A methionine lies on a beta strand, with a valine on a nearby strand, and together they offer a small greasy patch ringed by polar side chains and acidic loops. That is our site on eukaryotic translation initiation factor 5A from a mollusc.

Here is the target: MADIDHEETFEGADSGASQTYPQQCSALRKNGYVVLKNRPCKIVEMSTSKTGKHGHAKVHLVGIDLFNNKKYEDICPSTHNMNVPNVKRTDYQLVNISEGYLSLMDDSGDVRDDLKLPDTDIGKEMQERFENDEQILVTVMKAMDEEMPIGVKNSKE

And here is the starting minibinder: MSSERREELEEIKRELERMKHRALEEFAFLMNAGAPEEIQRRQLRIIRLINALIDEVRRELRAAQ

The two are predicted to dock like this:
């Protein structure tokens, strides 16, 4: 059912469901998001410089890639648009871990098993709590066609 | 491993996968109905055990290649 075939009226919805939206550079904020070098980034530093009285300001942006943690920089005139990634967080019930993969159930009861157990402290926590038969939620972050488990919490949180 | 044993393992795996699918449907129903937490955890445990059996059958099938 993923494709409701709604080419007929969903141009706006595909744009609304699109990976990014435009935002004036001057409206960006530290700890917000921006696309730098075609990567979804969290803004960790911003500075603005002016060249004259007439708003020839430029914004220097430093961001950290949401998935690979690489640092990216760009300079943008304050009145120009930058792309901002739509960042979504979804909580899933952990129903299995097998062969290095997570099986995650959404609120509809649909199960996905395409995300790897992270080789990080959160992955270790997932494995340990799963082995102890705890009912936990896994938080998955999605941006620009990439997804990654980023957290774990009790099902009642 | 004999071809008869392989066919038997494949059939067992298919039965376990059907059991898993039904168990997942029941878990989704219990969650949406707001069943007591203990009941939901028990269902999750059943799913885990079915998956462990499926994993064991998969390992046997791979070892026989």
């Amino acid at each position: 059912m993923a494709d409701i075939d709604h080419e007929e009226t969903f141009e706006g919805a595909d744009s609304g469901a699109s990976q990014t939206y435009p935002q004036q550079c001057s409206a960006l904020r530290k700890n917000g998001y921006v696309v730098l070098k075609n990567r979804p980034c969290k803004i960790v530093e911003m500075s603005t410089s002016k060249t004259g009285k007439h708003g020839h300001a430029k914004v220097h942006l430093v961001g950290i890639d949401l998935f690979n943690n690489k640092k990216y920089e760009d300079i943008c005139p304050s009145t120009h648009n930058m792309n901002v990634p739509n960042v979504k967080r979804t909580d899933y019930q952990l129903v299995n871990i097998s062969e290095g993969y997570l099986s995650l159930m959404d609120d509809s009861g649909d199960v996905r098993d395409d995300l790897k157990l992270p080789d990080t402290d959160i992955g270790k926590e997932m494995q340990e709590r799963f082995e102890n038969d705890e009912q936990i939620l896994v938080t998955v972050m999605k941006a620009m066609d990439e997804e990654m488990p980023i957290g774990v919490k009790n099902s009642k949180e | 491993m004999s071809s008869e044993r392989r066919e038997e393992l494949e059939e067992i795996k298919r039965e376990l996968e059907r059991m898993k699918h039904r168990a997942l449907e029941e878990f989704a129903f219990l969650m949406n109905a707001g069943a007591p937490e203990e009941i939901q955890r028990r269902q999750l445990r059943i799913i885990r055990l079915i998956n462990a059996l499926i994993d064991e059958v998969r390992r046997e099938l791979r070892a026989a290649q």

Every structure and every change in binding we discuss is computed, with nothing measured at the bench. The binder has two helices and 65 residues, so any higher number belongs to the target. Its first helix lies over that patch, M105 and V95, while its second runs past Q135, D133 and N96 toward E99.

We begin on the first helix with F27->Y + M31->I. Both original residues rest against the target's Q93 and M105, and F27 also covers V95. Under these substitutions, predicted binding is better, and we keep both. Y27 stays on V95 and M105 and adds a hydrogen bond to Q135, while I31 touches only Q93. A ring that covers the patch and offers a hydroxyl to its rim plausibly helps, though the two changes share the credit.

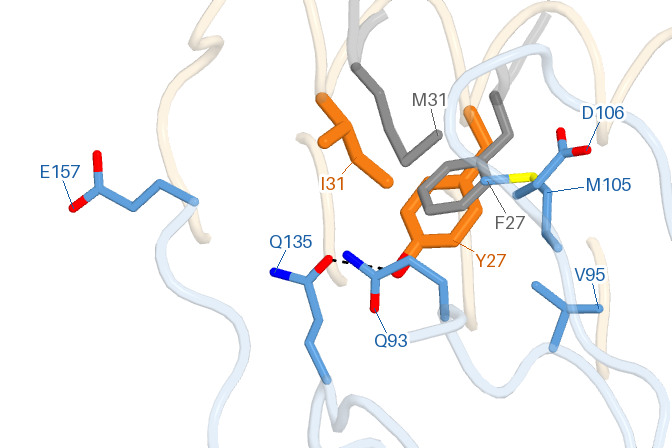
F27->Y + M31->I near Q93, V95, M105 and Q135, with old side chains gray, new ones orange and target residues blue. The close-ups each come from a single predicted structure, whose polar contacts are dashed; the discussion ignores those that don't recur across predictions.

Next comes A28->H + N32->K. A28 sits against M105, and N32 hydrogen-bonds to the backbone of D107. With this pair in place, the binder is predicted to outperform the best design so far, so both carry forward. H28 keeps M105, reaches S108 and G109, and bonds to the backbone of D107 and G109. K32 retains its backbone bond and adds a salt bridge to D107. Longer polar side chains seem to suit this acidic loop.

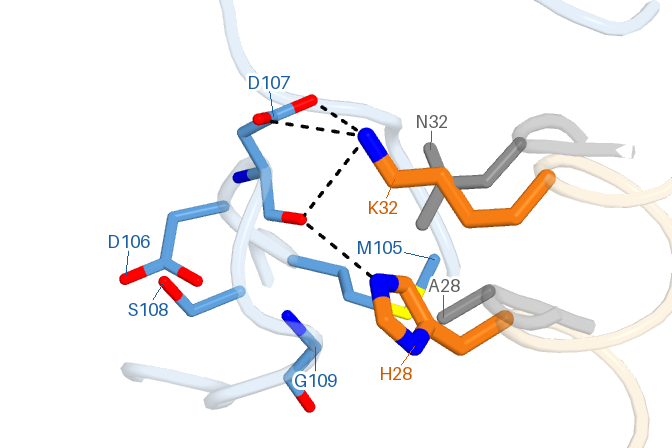
A28->H + N32->K beside M105 and the target's D106 to G109.

Now take L24->M + I31->Q + R41->Q. L24 contacts V95 and V111, I31 leans on Q93, and R41, on the second helix, touches Q135 and bonds to the backbone of D133. The prediction flags a possible large loss of affinity, and the variant is dropped. No reliable bound arrangement emerges, so we have no new contacts to read and cannot say which substitution is responsible.

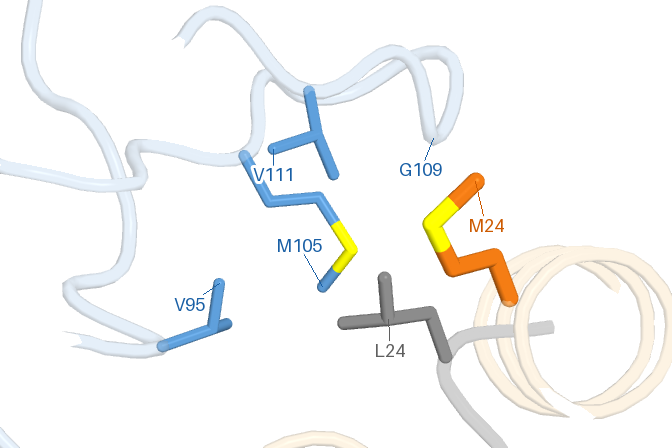
L24->M, shown with the target's V95, M105, G109 and V111.

Consider I31->L + I47->A + N51->Y. I31 is still on Q93, I47 just grazes V95, and N51 lies against N96. Under this set, computed binding improves, and it becomes the best design so far. L31 keeps Q93, A47 makes no lasting contact, and Y51 spreads across V95, N96 and S103. The binder's R48 also gains hydrogen bonds to the backbone of L94 and V95, while L24 trades V111 for M105. Broader coverage by tyrosine is a likely contributor, perhaps with alanine making room, but none of the three is tested alone.

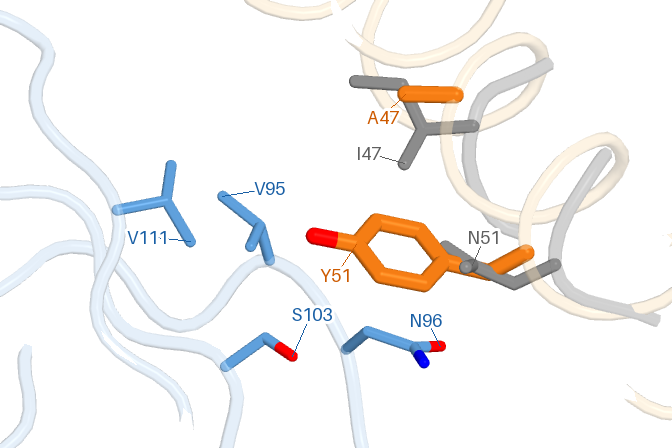
N51->Y + I47->A with the target's V95, N96, S103 and V111.

Our next variant is Y27->K + D55->Q. Y27 now bonds to Q93 and Q135 while covering V95 and M105, and D55 bonds to S98. With these in place, the binder is predicted to fall far behind, and we discard them. Q55 keeps S98 and adds E99, but K27 holds only the bond to Q135. Putting a charge where a ring covered the greasy patch is the likelier cause.

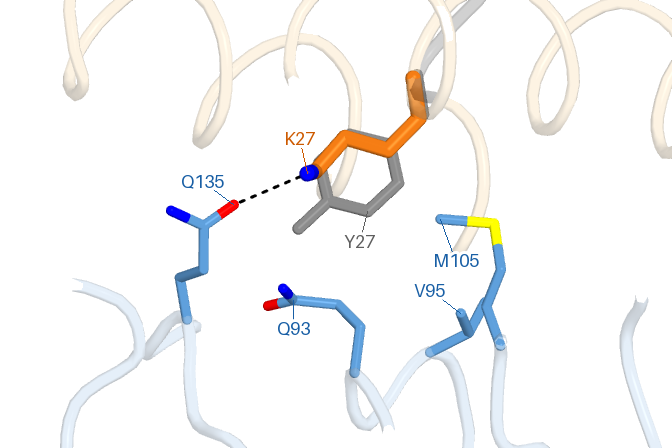
Y27->K among the target's Q93, V95, M105 and Q135.

What about S3->E + Q43->A? Neither original residue has a consistent partner on the target. Affinity is expected to stay about the same, and we keep the design we had. The replacements make no lasting contact either, which probably explains the indifference.

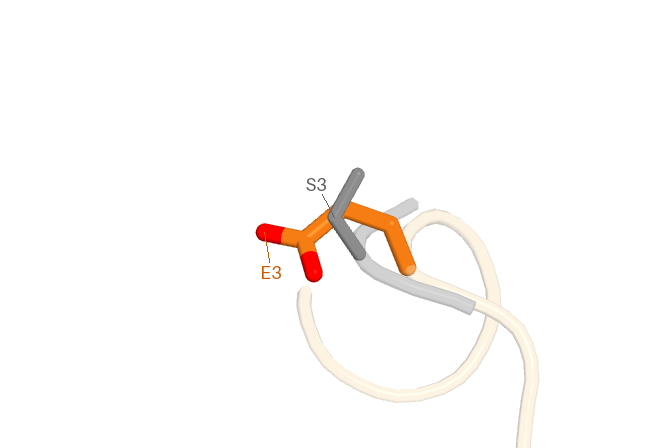
S3->E, with no target residue near enough to draw.

Then we have Y27->P + D55->Y, replacing the ring over V95 and M105 and the hydrogen bond to S98. Under this pair, predicted binding is far worse, and neither is kept. The binder finds no convincing placement. Proline lacks a backbone amide hydrogen and tends to disrupt a helix, so it is the natural suspect, although the bulky Y55 may contribute.

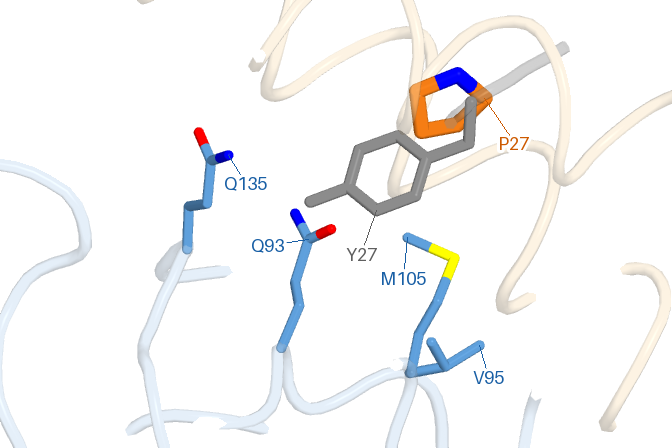
Y27->P, shown with the target's Q93, V95, M105 and Q135.

On the second helix, try R41->H + R48->I. R41 bonds to the backbone of D133, while R48 bonds to the backbone of L94 and V95 and lies against V95 and F130. With both swapped, the modelled binder does far worse than the best design so far, which stands. It also docks differently, with H41 at Q135 and I48 on Q93 and V95. An isoleucine side chain cannot donate hydrogen bonds, so the binder may have lost an anchor.

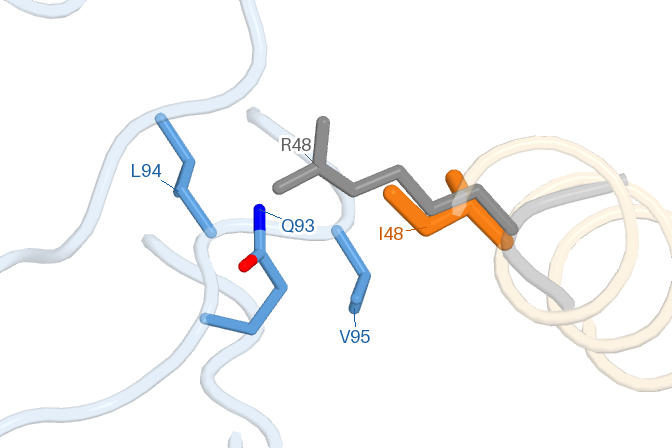
R48->I near Q93, L94 and V95, with the old binder laid onto the new pose.

Now E37->V + R41->M + I46->V. E37 only brushes Q135, R41 has its bond to the D133 backbone, and I46 has no regular partner. The forecast is little change in affinity, so these are not adopted. V37 still brushes Q135, V46 stays out of contact, and M41 settles against Q135. The backbone bond from R41 appears dispensable.

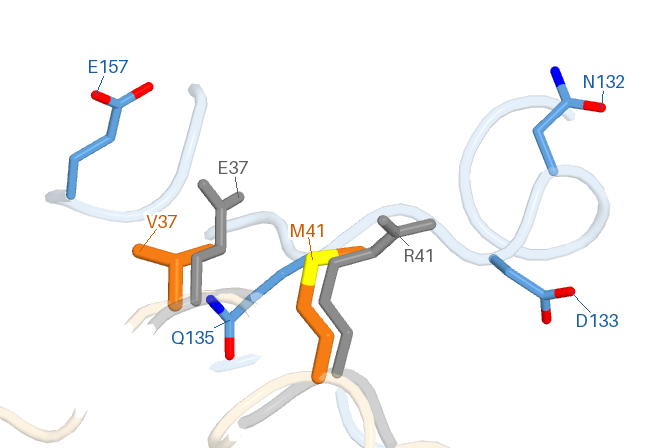
R41->M + E37->V near the target's N132, D133, Q135 and E157.

We turn to E37->M + R45->Y, where E37 skims Q135 and R45 forms a salt bridge with D133. Under these substitutions, predicted binding is essentially unaffected, and the design stays as it is. M37 reaches E157, and Y45 rests against D133. Either the salt bridge is worth little or the new packing makes up for it.

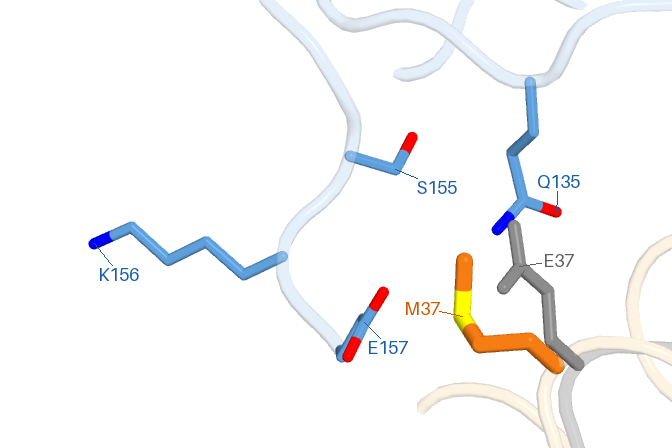
E37->M with the target's Q135, S155, K156 and E157.

R41->K + D55->L replaces the side chains that bond to the D133 backbone and to S98. With it in place, the binder is expected to roughly match the best design so far, which we retain. K41 lies against Q135 and L55 against E99. Both hydrogen bonds are gone, perhaps cheaply because water competes for such bonds at the edge of an interface.

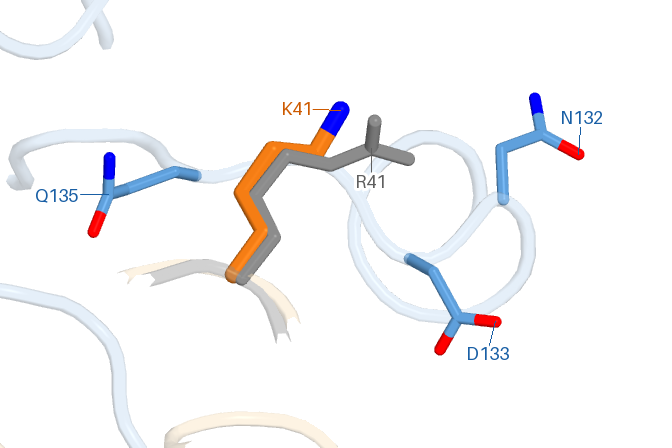
R41->K beside the target's N132, D133 and Q135.

Next is H28->Q + E37->Q. H28 touches M105, S108 and G109 and bonds to the loop's backbone, while E37 is at the fringe of Q135. The computation points to no real shift in affinity, and we pass on both. Q28 still touches M105 and G109 and bonds to the backbone of D107 and S108, and Q37 remains marginal. Glutamine can apparently do much of the histidine's job.

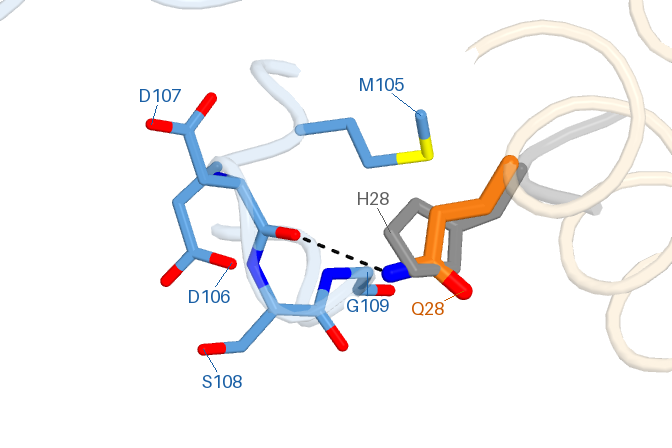
H28->Q against M105 and the target's D106 to G109.

Consider Y27->W + K32->H + R41->Q. Y27 bonds to Q93 and Q135, K32 pairs with the charge on D107, and R41 bonds to the D133 backbone. Under this trio, modelled binding is worse, so we set it aside. W27 covers the same residues without the hydrogen bonds, H32 keeps its backbone bond but loses the salt bridge, and Q41 preserves the bond to D133. The binder's L24 and L44 also slip off M105 and V95, respectively. The larger ring may be disturbing their fit, or the missing salt bridge may matter.

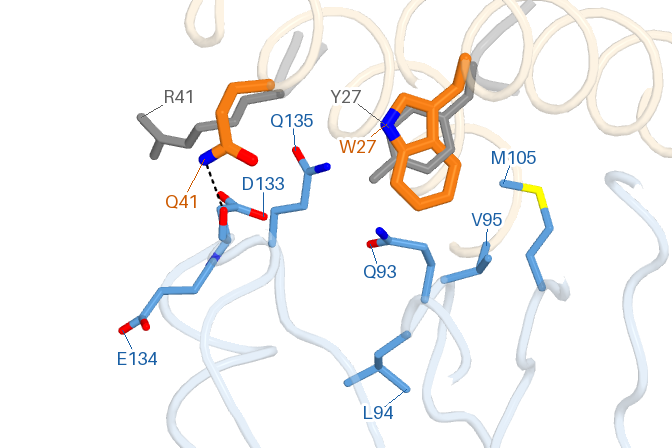
Y27->W + R41->Q among the target's Q93, V95, M105, D133 and Q135.

Here is H28->N + E37->F, again changing the histidine bonded to the D107 loop and the glutamate skirting Q135. With these in place, the binder is predicted to be about level, and neither carries forward. N28 touches M105 and G109 without the backbone bonds, and F37 lies against Q135 and E157. Those bonds seem optional, unless the phenylalanine is compensating.

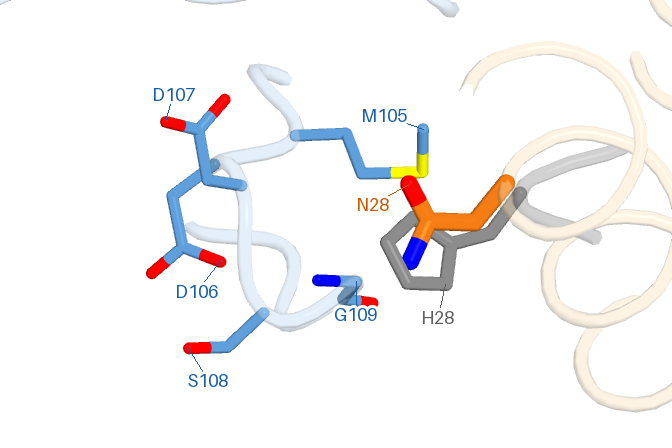
H28->N alongside M105 and the target's D106 to G109.

Now R48->K + Y51->K + R62->M. R48 grips the backbone of L94 and V95, Y51 covers V95, N96 and S103, and R62 forms a salt bridge with E99. The prediction warns of a possible steep drop in affinity, and the variant is rejected. K48 turns to F130 and D133, K51 touches N96 and bonds to S98, and M62 loses contact. Neither lysine holds V95, suggesting that positive charge cannot replace the fit of arginine and tyrosine, though the lost E99 bridge may also count.

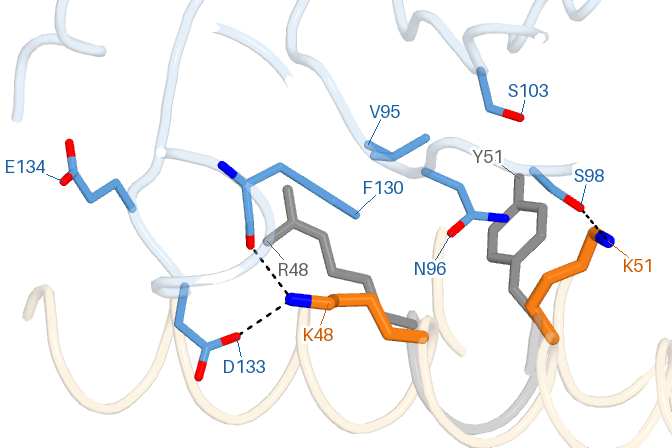
R48->K + Y51->K near the target's V95, N96, S98, F130 and D133.

Take L24->V + R48->Q. L24 sits on V95 and M105, and R48 spans the strand backbone and F130. Under this pair, computed binding is worse, and we keep neither. V24 only skims the patch, while Q48 holds F130 and the V95 backbone but loses L94. Both replacements are shorter, and insufficient reach at either position could explain the decline.

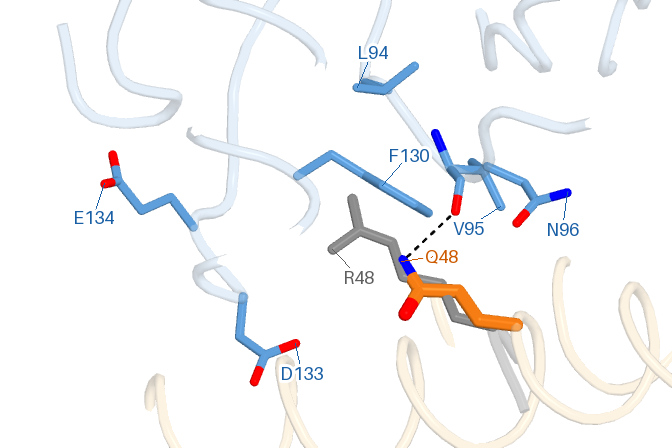
R48->Q with the target's L94, V95, N96, F130 and D133.

Then comes Y27->L + D55->E, altering the tyrosine between Q93 and Q135 and the aspartate bonded to S98. With these in place, the binder is expected to perform about as well as the best design so far, which stays. L27 touches only M105, and E55 sits near the like charge of E99. Elsewhere, the binder's L24 regains V111 and its R48 pairs with D133. The contacts do not fully explain this tolerance, but hydrophobic character at position 27 may matter more than the hydroxyl.

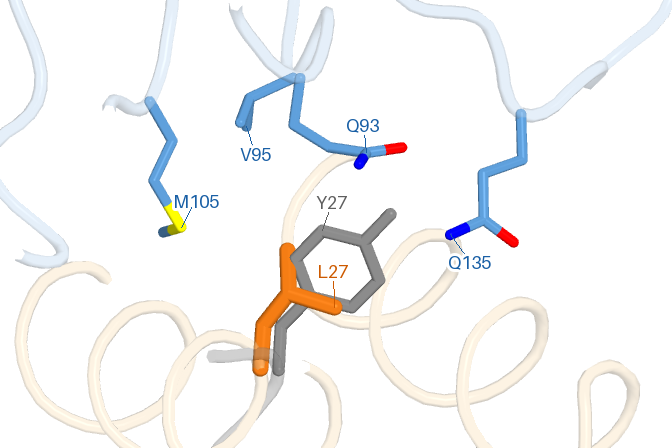
Y27->L, shown with the target's Q93, V95, M105 and Q135.

We come to L24->S + R45->E. L24 lies on V95 and M105, and R45 pairs with D133. The predicted effect is a possible large loss of affinity, so both are left behind. S24 scarcely reaches M105 and V111, and E45 places a negative charge beside D133. Uncovering the greasy patch and introducing repulsion could each do harm.

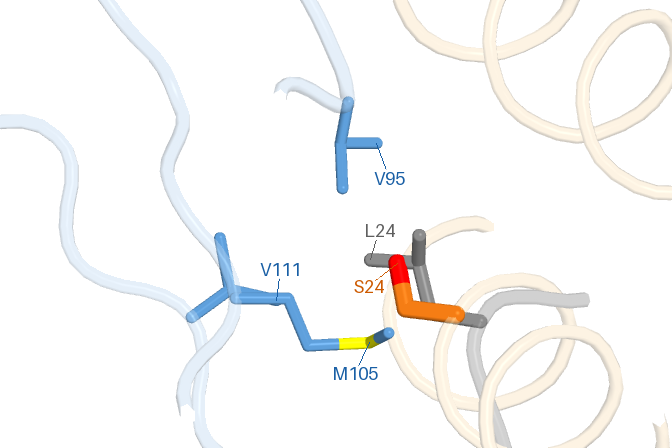
L24->S near the target's V95, M105 and V111.

The best design overall therefore carries F27->Y + A28->H + M31->L + N32->K + I47->A + N51->Y. It is predicted to bind far better than the start, with a confidently modelled interface.

Its sequence is: MSSERREELEEIKRELERMKHRALEEYHFLLKAGAPEEIQRRQLRIARLIYALIDEVRRELRAAQ

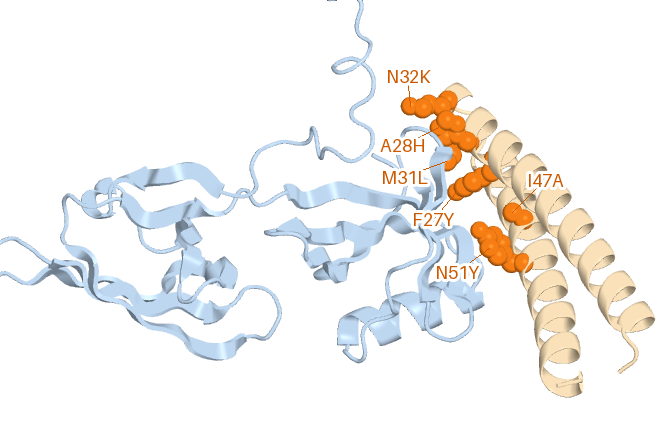
The final complex, with the target pale blue, the binder pale orange and side chains that differ from the start as orange spheres.

So what does this target want? The predictions favor hydrophobic cover for V95 and M105, supplied by the binder's L24, L44 and Y27, with leucine a tolerable alternative at 27. On the second helix, they favor R48 reaching the backbone of L94 and V95, and Y51 lying across V95, N96 and S103. At the acidic loop, they favor a polar side chain at 28, whether histidine, glutamine or asparagine, and K32 facing D107. Positions 37, 41 and 55 accept varied chemistry.

They disfavor replacing L24 or R48, putting lysine or proline at 27, and placing an acid at 45 beside D133, with tryptophan at 27 also doubtful. Because every substitution comes with others, these preferences are inferences. Their common thread is to keep the greasy patch covered and give the backbone and acidic loop around it polar partners long enough to reach.